# Side-chain changes in a minibinder against the quinol monooxygenase YgiN

The site addressed on YgiN, a quinol monooxygenase from Thermosporothrix, posed a mixed chemical problem. A binder had to pair with an exposed strand edge bearing both acidic and basic side chains while also covering a neighbouring, partly hydrophobic helical patch. Structures and binding outcomes alike were computed from modelled interfaces, and none was measured.

Target sequence (possibly one domain of the protein): MSYIITAYWKAKTGQEEAILNILRQFVPLSRKEEGCLEYRVHRSVRDPCLFFLYEKYVSADEYEAHVNSSHFERFVTQEAMPLLEHRERAFYETLDI

Starting binder sequence: MIEIKIKQYKYKNKNGKYYGAELEIKDKEYDRSISIEAYFEAKELKEKLKELEKLAKSFLKRLGLDNKKNIYIVHYLVKKSMKKFLKIIKKEQ

Co-folded model of the target and the binder:
């Protein structure tokens, strides 16, 4: 049963291109994690500061490993978070239907 | 039955200290879970916690959970988090 995260990153006005450049570096590293099954990033067509992330992991433990990774620390904690107004997450389990 | 929690985080990067306040709304039957985290420097504490409260209330409304009890809980938790952050920030000075 896979573990799904949906996330919205709201960049501070004027920081949206910086956030995009961070994601260009961060996402490929996240996709290389053994426990990461999917990692997709989308930009809102109405709000250039709003990004939507779809993430899929083998389990919640693999998501925890992602959050504790060195690339998460470098690109999210050190670089992205200070450039965000806020970050929202929702958590789901994949249903076998 | 829903559970609302708020956590305080300390962060540091090359530009200095910053903080995160995370509010989680969770249905204990595990049907719905949303986390909202706002980021700020010490001088922005009041403004950003007020914004977090507004966002949390908006999410309660979208979930159909914006009754008086839940709105009061969000308000109470944000005020409690403000007091905790003031202690954290004072300690780091």
């Amino acid at each position: 049963m896979s573990y799904i995260i949906t996330a919205y990153w709201k960049a501070k006005t004027g920081q949206e291109e910086a956030i995009l450049n961070i994601l260009r570096q961060f996402v490929p590293l996240s996709r290389k994690e053994e426990g990461c099954l999917e990692y997709r990033v989308h930009r809102s067509v109405r709000d250039p500061c709003l990004f939507f992330l779809y993430e899929k992991y083998v389990s919640a433990d693999e998501y925890e490993a992602h959050v504790n990774s060195s690339h998460f620390e470098r690109f999210v904690t050190q670089e992205a978070m200070p450039l965000l107004e806020h970050r929202e997450r929702a958590f789901y389990e994949t249903l076998d239907i | 039955m829903i559970e609302i929690k708020i956590k305080q985080y300390k962060y540091k990067n090359k530009n200095g200290k910053y903080y995160g306040a995370e509010l989680e709304i969770k249905d204990k039957e595990y049907d719905r879970s949303i986390s909202i985290e706002a980021y700020f420097e010490a001088k922005e504490l009041k403004e950003k916690l007020k914004e977090l409260e507004k966002l949390a209330k908006s999410f309660l409304k979208r979930l159909g959970l914006d009754n008086k009890k839940n709105i009061y809980i969000v308000h109470y938790l944000v005020k409690k988090s403000m007091k905790k952050f003031l202690k954290i920030i004072k300690k780091e000075q």

The third strand of the 93-residue binder paired with target R87, R89 and F91. Its first two strands met target T77, Q78, M81 and P82, and its first helix faced target E85, H86 and E88. All changes were made in the binder. Each mutant was built from and compared with the reference, the best design up to that point.

## S33L

S33, in the third strand, made a backbone hydrogen bond with target F91. In the predictions, replacing it with leucine appeared to be neutral, and the change was not kept. L33 retained the bond and packed on F91, while binder S35 gained a hydrogen bond to target R89. The added contacts may have been too exposed to contribute much.

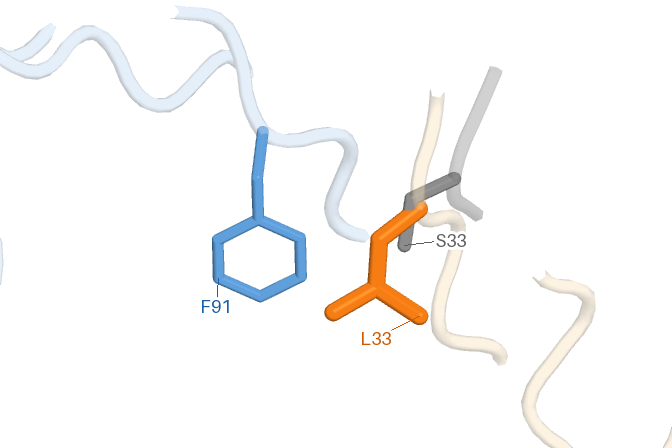
S33L beside target F91, with the old side chain in gray, the new one in orange and target residues in blue. In every panel, a dashed line is a polar contact in that particular model; a bond that most other predictions lack is treated as absent in the text.

## S35V

S35, further along that strand, paired with the backbone of target R89. When S35V was introduced into the reference, predicted binding was essentially unchanged, so serine stayed. Valine, which suits strands, preserved the pairing and packed on target F91. Extra hydrophobic contact with that ring again seemed to bring little.

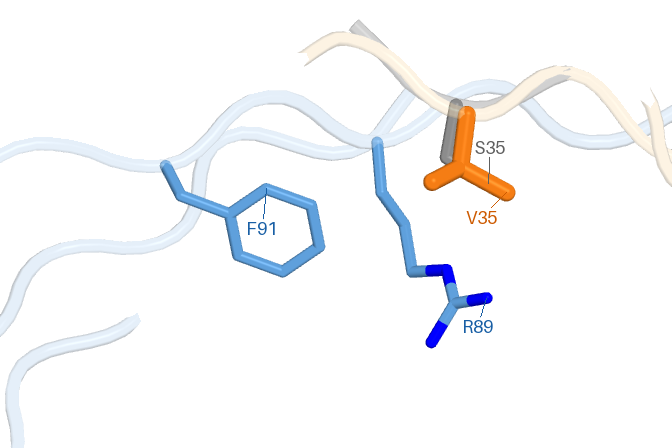
S35V with target R89 and F91.

## Y30H+Y39F+I73E

Y39, in the third strand, packed on target M81, L84, H86 and R87 and hydrogen-bonded to R87. Y30, in a loop, and I73, in the second helix, had no persistent target contact. The triple mutant was predicted to perform on a par with the reference and was set aside. F39 kept the packing without the hydrogen bond, and H30 and E73 stayed off the interface. The tyrosine hydroxyl therefore seemed dispensable, although it was not removed in isolation.

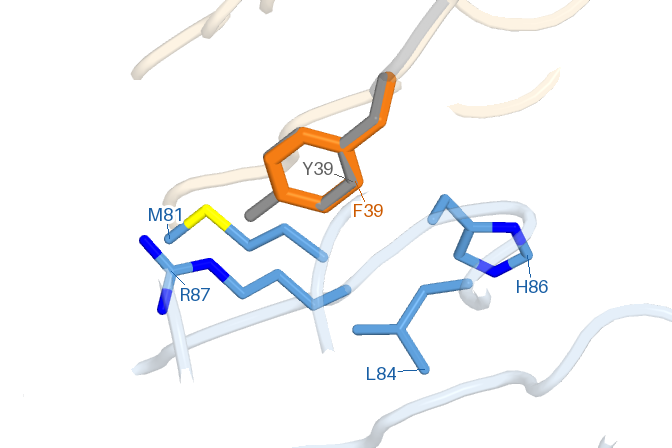
Y39F with target M81, L84, H86 and R87.

## S33L+A38V+Y39F

These changes all lay in the third strand, where S33 paired with target F91, A38 grazed target E85 and H86, and Y39 lay against target M81, L84, H86 and R87. The combination appeared to boost predicted binding and became the reference.

L33 added packing on F91, V38 remained at the margin of the interface, and F39 kept its packing but lost the hydrogen bond to R87. S33L alone and Y39F in other company had been neutral, but A38V was never tested separately, so no single change could be credited. Valine may have stiffened the strand, or several small effects may have added up.

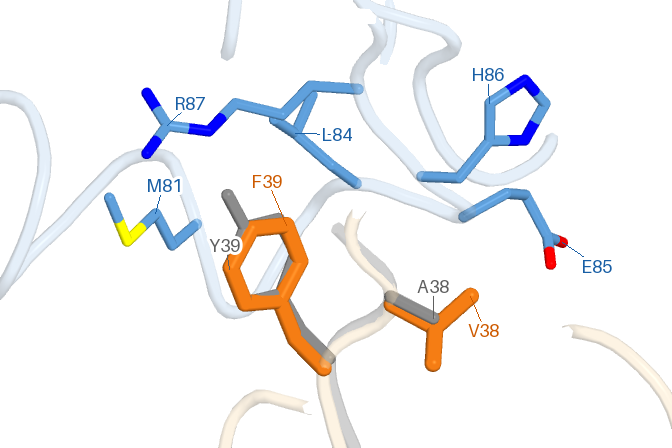
Y39F and A38V with target M81, L84, E85, H86 and R87.

## F39L

F39 lay across target M81, L84, H86 and R87. When leucine was introduced here, modelled binding weakened, and phenylalanine was retained. L39 reached M81 and L84 but not H86 or R87. Since tyrosine and phenylalanine had both been accommodated, the position probably called for the breadth of an aromatic ring as well as hydrophobicity.

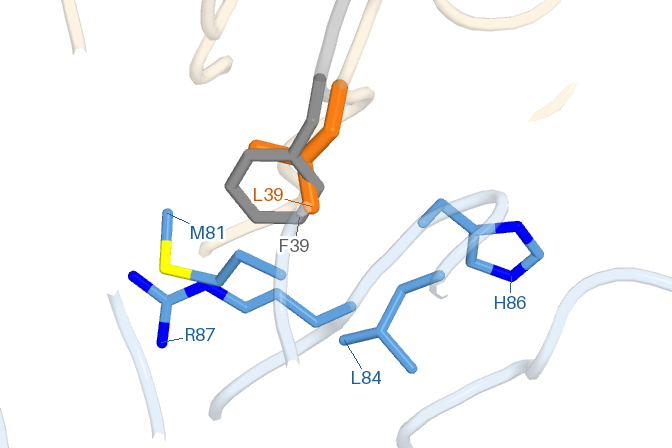
F39L with target M81, L84, H86 and R87.

## Y11M

Y11, in the first strand, packed on target T77 and M81. The Y11M form was predicted to perform worse than the reference and was dropped. M11 touched only M81, and the interface shifted elsewhere. Binder N13 left target Q78 for P82, binder L33 lost target F91, and binder R32 packed on F91 close to the like charge of target R89. The rigid ring had probably steadied the binder against the target helix in a way that flexible methionine could not.

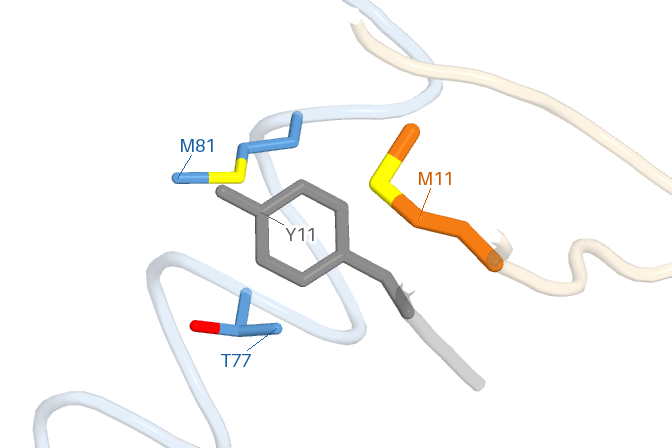
Y11M with target T77 and M81.

## Y18R+L33V+F39Q

Y18, in the second strand, packed on target M81 and P82 and hydrogen-bonded to the backbone of target T77. L33 paired with and packed on target F91, and F39 covered target M81, L84, H86 and R87. Together, the changes appeared to compromise predicted binding severely, and none was kept.

The binder adopted a different pose. R18 had no lasting contact, Q39 touched only P82, and V33 paired with target R89 while packing on R89 and F91. Replacing both rings around M81 with polar side chains plausibly removed a hydrophobic anchor, though the individual effects were not separable.

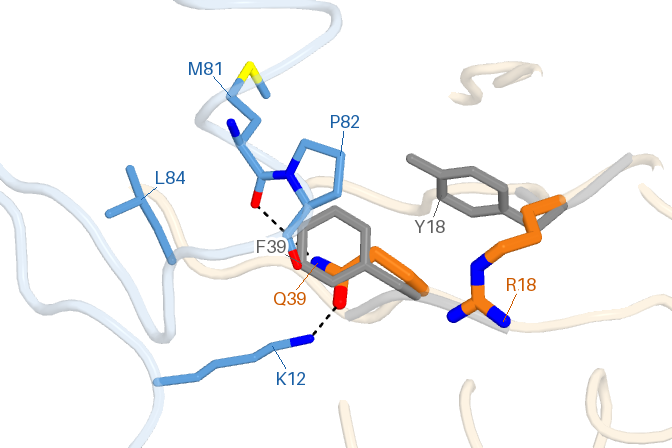
F39Q and Y18R with target K12, M81, P82 and L84, the old binder laid onto the new pose.

## R62I

In the reference, R62 of the first helix formed a salt bridge with target E88. With isoleucine in its place, computed binding weakened, so arginine stayed. I62 made no sustained target contact. Being short and uncharged, it presumably could neither reach the carboxylate nor compensate its charge.

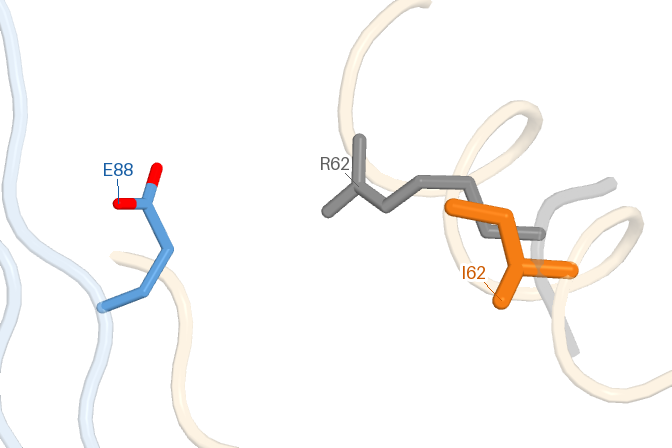
R62I with target E88.

## L33M+V38T+F39L

Along the third strand, L33 packed on target F91, V38 brushed target E85 and H86, and F39 spanned target M81, L84, H86 and R87. This mutant was predicted to perform worse than the reference and was discarded. M33 and T38 reproduced their predecessors' contacts, whereas L39 again lost H86 and R87. F39L had been unfavorable alone and could account for the result, and the accompanying changes did not rescue it.

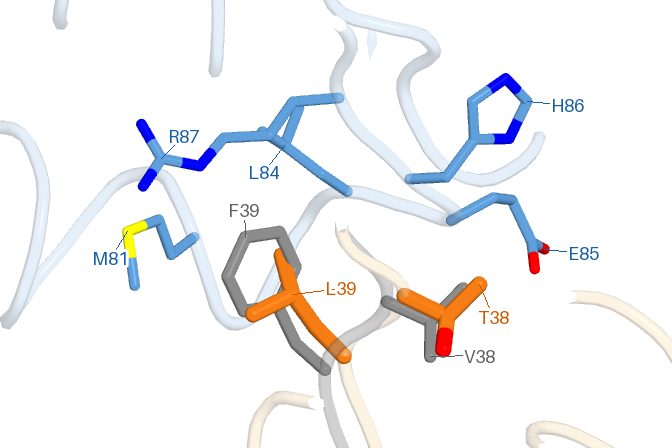
F39L and V38T with target M81, L84, E85, H86 and R87.

## E51D

E51, in the first helix, sat near the like charge of target E85. Shortening it to aspartate appeared neutral for predicted binding, and the reference stood. D51 remained close to E85, so any repulsion had probably persisted.

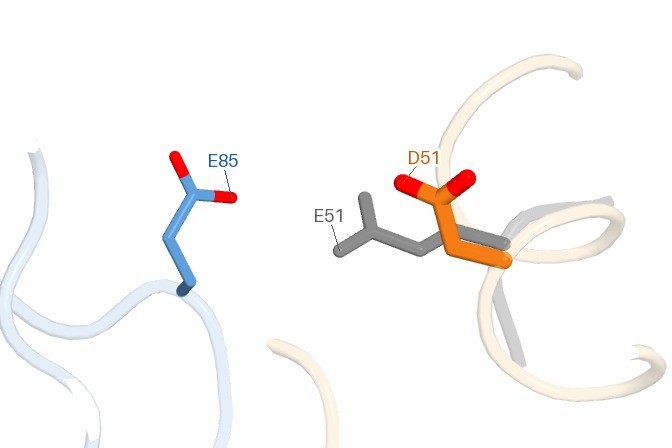
E51D with target E85.

## E37L+K48N+R62A

E37, in the third strand, paired with the backbone of target R87 and formed a salt bridge with its side chain. From the first helix, K48 bridged to target E85 and R62 to target E88. When these changes were introduced together, predicted binding weakened greatly, and the mutant was rejected.

L37 kept only the backbone pairing, N48 scarcely reached E85, and A62 lost contact. Binder E51 also ceased to lie near E85. The combined loss of salt bridges was the likely cause, consistent with R62I, although the share of each remained unknown.

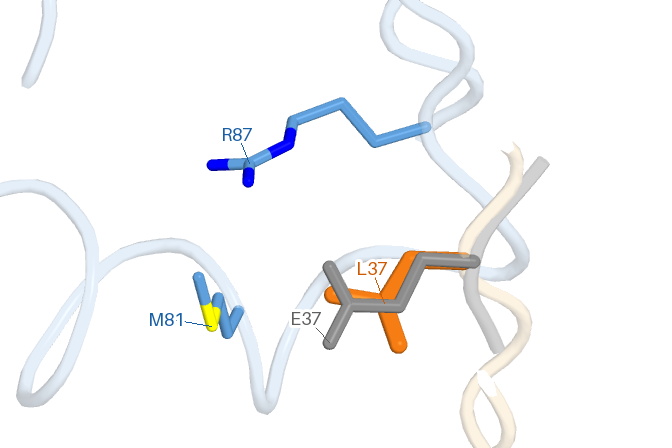
E37L with target M81 and R87.

## Y18F

Y18 hydrogen-bonded to the backbone of target T77 and packed on target M81 and P82. The Y18F form was predicted to perform on a par with the reference, and tyrosine was retained. F18 lost the hydrogen bond but kept the packing, which suggested that the ring supplied most of this position's contribution.

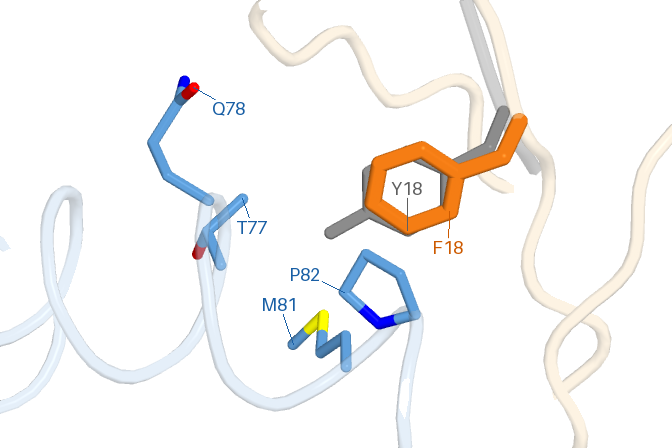
Y18F with target T77, Q78, M81 and P82.

## E37R

E37 engaged target R87 through both backbone pairing and a salt bridge. Reversing its charge appeared to compromise modelled binding severely, and the change was not kept. R37 maintained the pairing but placed a positive charge beside target R87 and R89. Binder K12 also lost its backbone hydrogen bond to target Q78, and binder N13 its packing there. Repulsion in place of attraction had probably unsettled the wider interface.

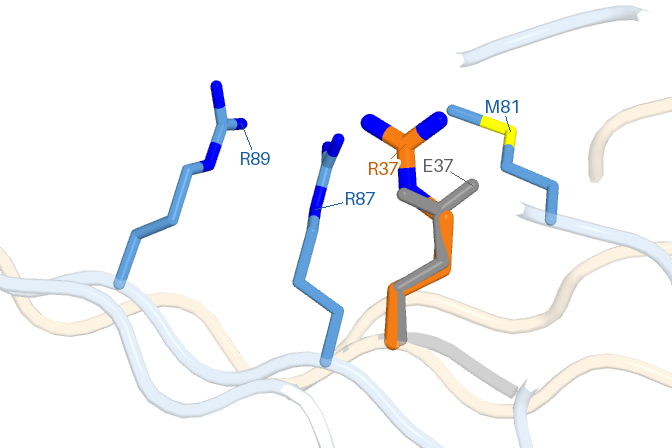
E37R with target M81, R87 and R89.

## E51V

E51 placed its carboxylate near that of target E85. When valine was introduced, predicted binding was essentially unchanged, and glutamate stayed. V51 had no regular target contact. As neither shortening nor removing the acid mattered, the repulsion was probably weak, perhaps screened by solvent or offset by binder K48.

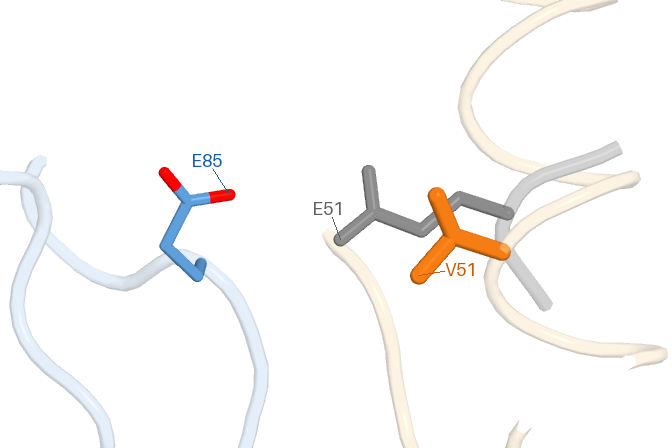
E51V with target E85.

## E37D

The salt bridge made by E37 involved target R87 alone. The E37D form was predicted to perform better than the reference and replaced it. D37 kept the backbone pairing, packed on R87 and formed salt bridges with both R87 and target R89, while binder S35 gained a hydrogen bond to R89. The shorter side chain apparently held the carboxylate where both arginines could use it. A preference for negative charge also fitted the earlier results with arginine and leucine.

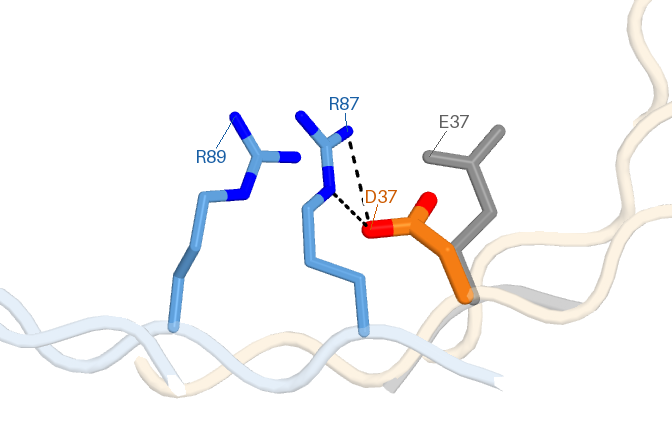
E37D with target R87 and R89.

## N13Y

In this reference, N13 of the first strand packed on target Q78. Its replacement with tyrosine appeared to compromise predicted binding, so asparagine was retained. Y13 packed on target P82 instead. Binder F39 picked up contact with target H86, but binder Y11 lost target M81 and binder K12 lost its backbone hydrogen bond to Q78. The bulky ring seemed to have displaced the first strand from the target helix.

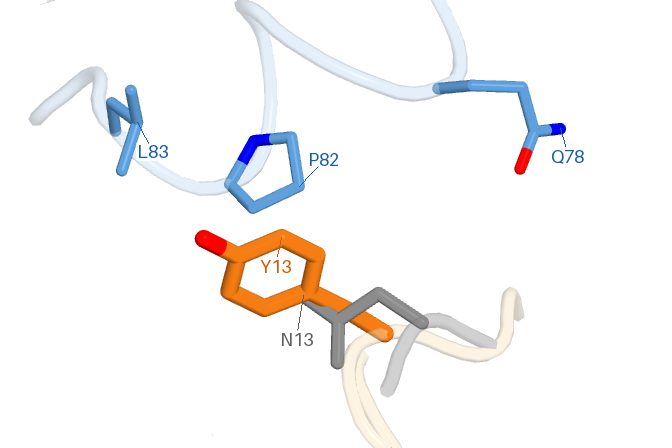
N13Y with target Q78, P82 and L83, the old binder laid onto the new pose.

## F59A

F59, in the first helix, had packed on target E88 in the starting design but only grazed it in the reference. When F59A was introduced, predicted binding improved, and the mutant became the reference. A59 made no steady target contact, while binder I34 gained packing on E88. Removing the ring may have let the third strand settle closer, but the contacts offered only a partial explanation.

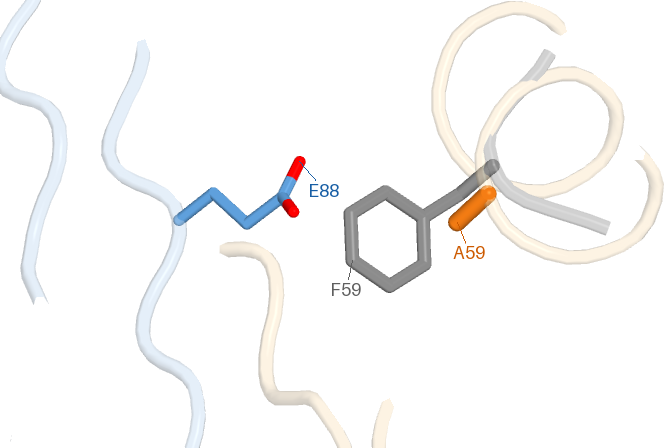
F59A with target E88.

## The final design and the requirements of the site

The best design carried S33L+E37D+A38V+Y39F+F59A. It was predicted to bind far better than the start, with a confidently modelled interface.

Final binder sequence: MIEIKIKQYKYKNKNGKYYGAELEIKDKEYDRLISIDVFFEAKELKEKLKELEKLAKSALKRLGLDNKKNIYIVHYLVKKSMKKFLKIIKKEQ

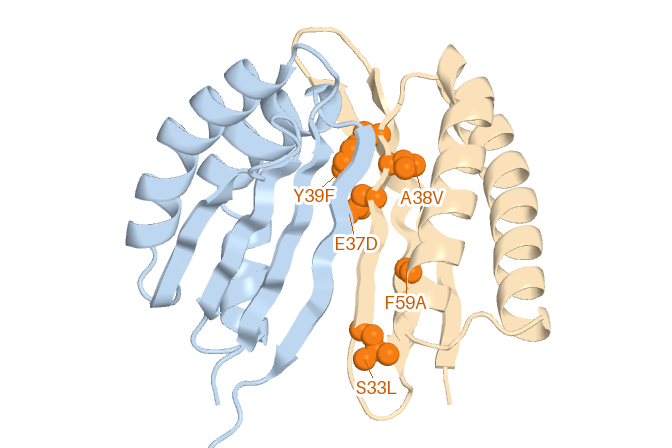
The whole final complex, with the target in pale blue, the binder in pale orange and side chains that differ from the start as orange spheres.

The predictions favored backbone pairing with the target strand, supported by complementary charges. Binder position 37 did best with a short acid facing target R87 and R89, and position 62 with arginine opposite target E88. Binder E22 and K48 also bridged to target R89 and E85, respectively, but neither was tested alone.

Around target M81, the predictions favored aromatic rings at binder positions 11, 18 and 39, with the hydroxyls at 18 and 39 apparently optional. The case for 39 rested on the mutants, since in the final model F39 packed only on target M81 and L84. Asparagine was preferred to tyrosine at 13, and alanine to phenylalanine at 59. Single changes at 33, 35 and 51 made little difference, and valine at 38 was favored only as part of a combination.

The predictions argued against positive charge at 37, loss of the salt bridges along the target strand, bulk at 13, and aliphatic or polar replacements for the rings around target M81.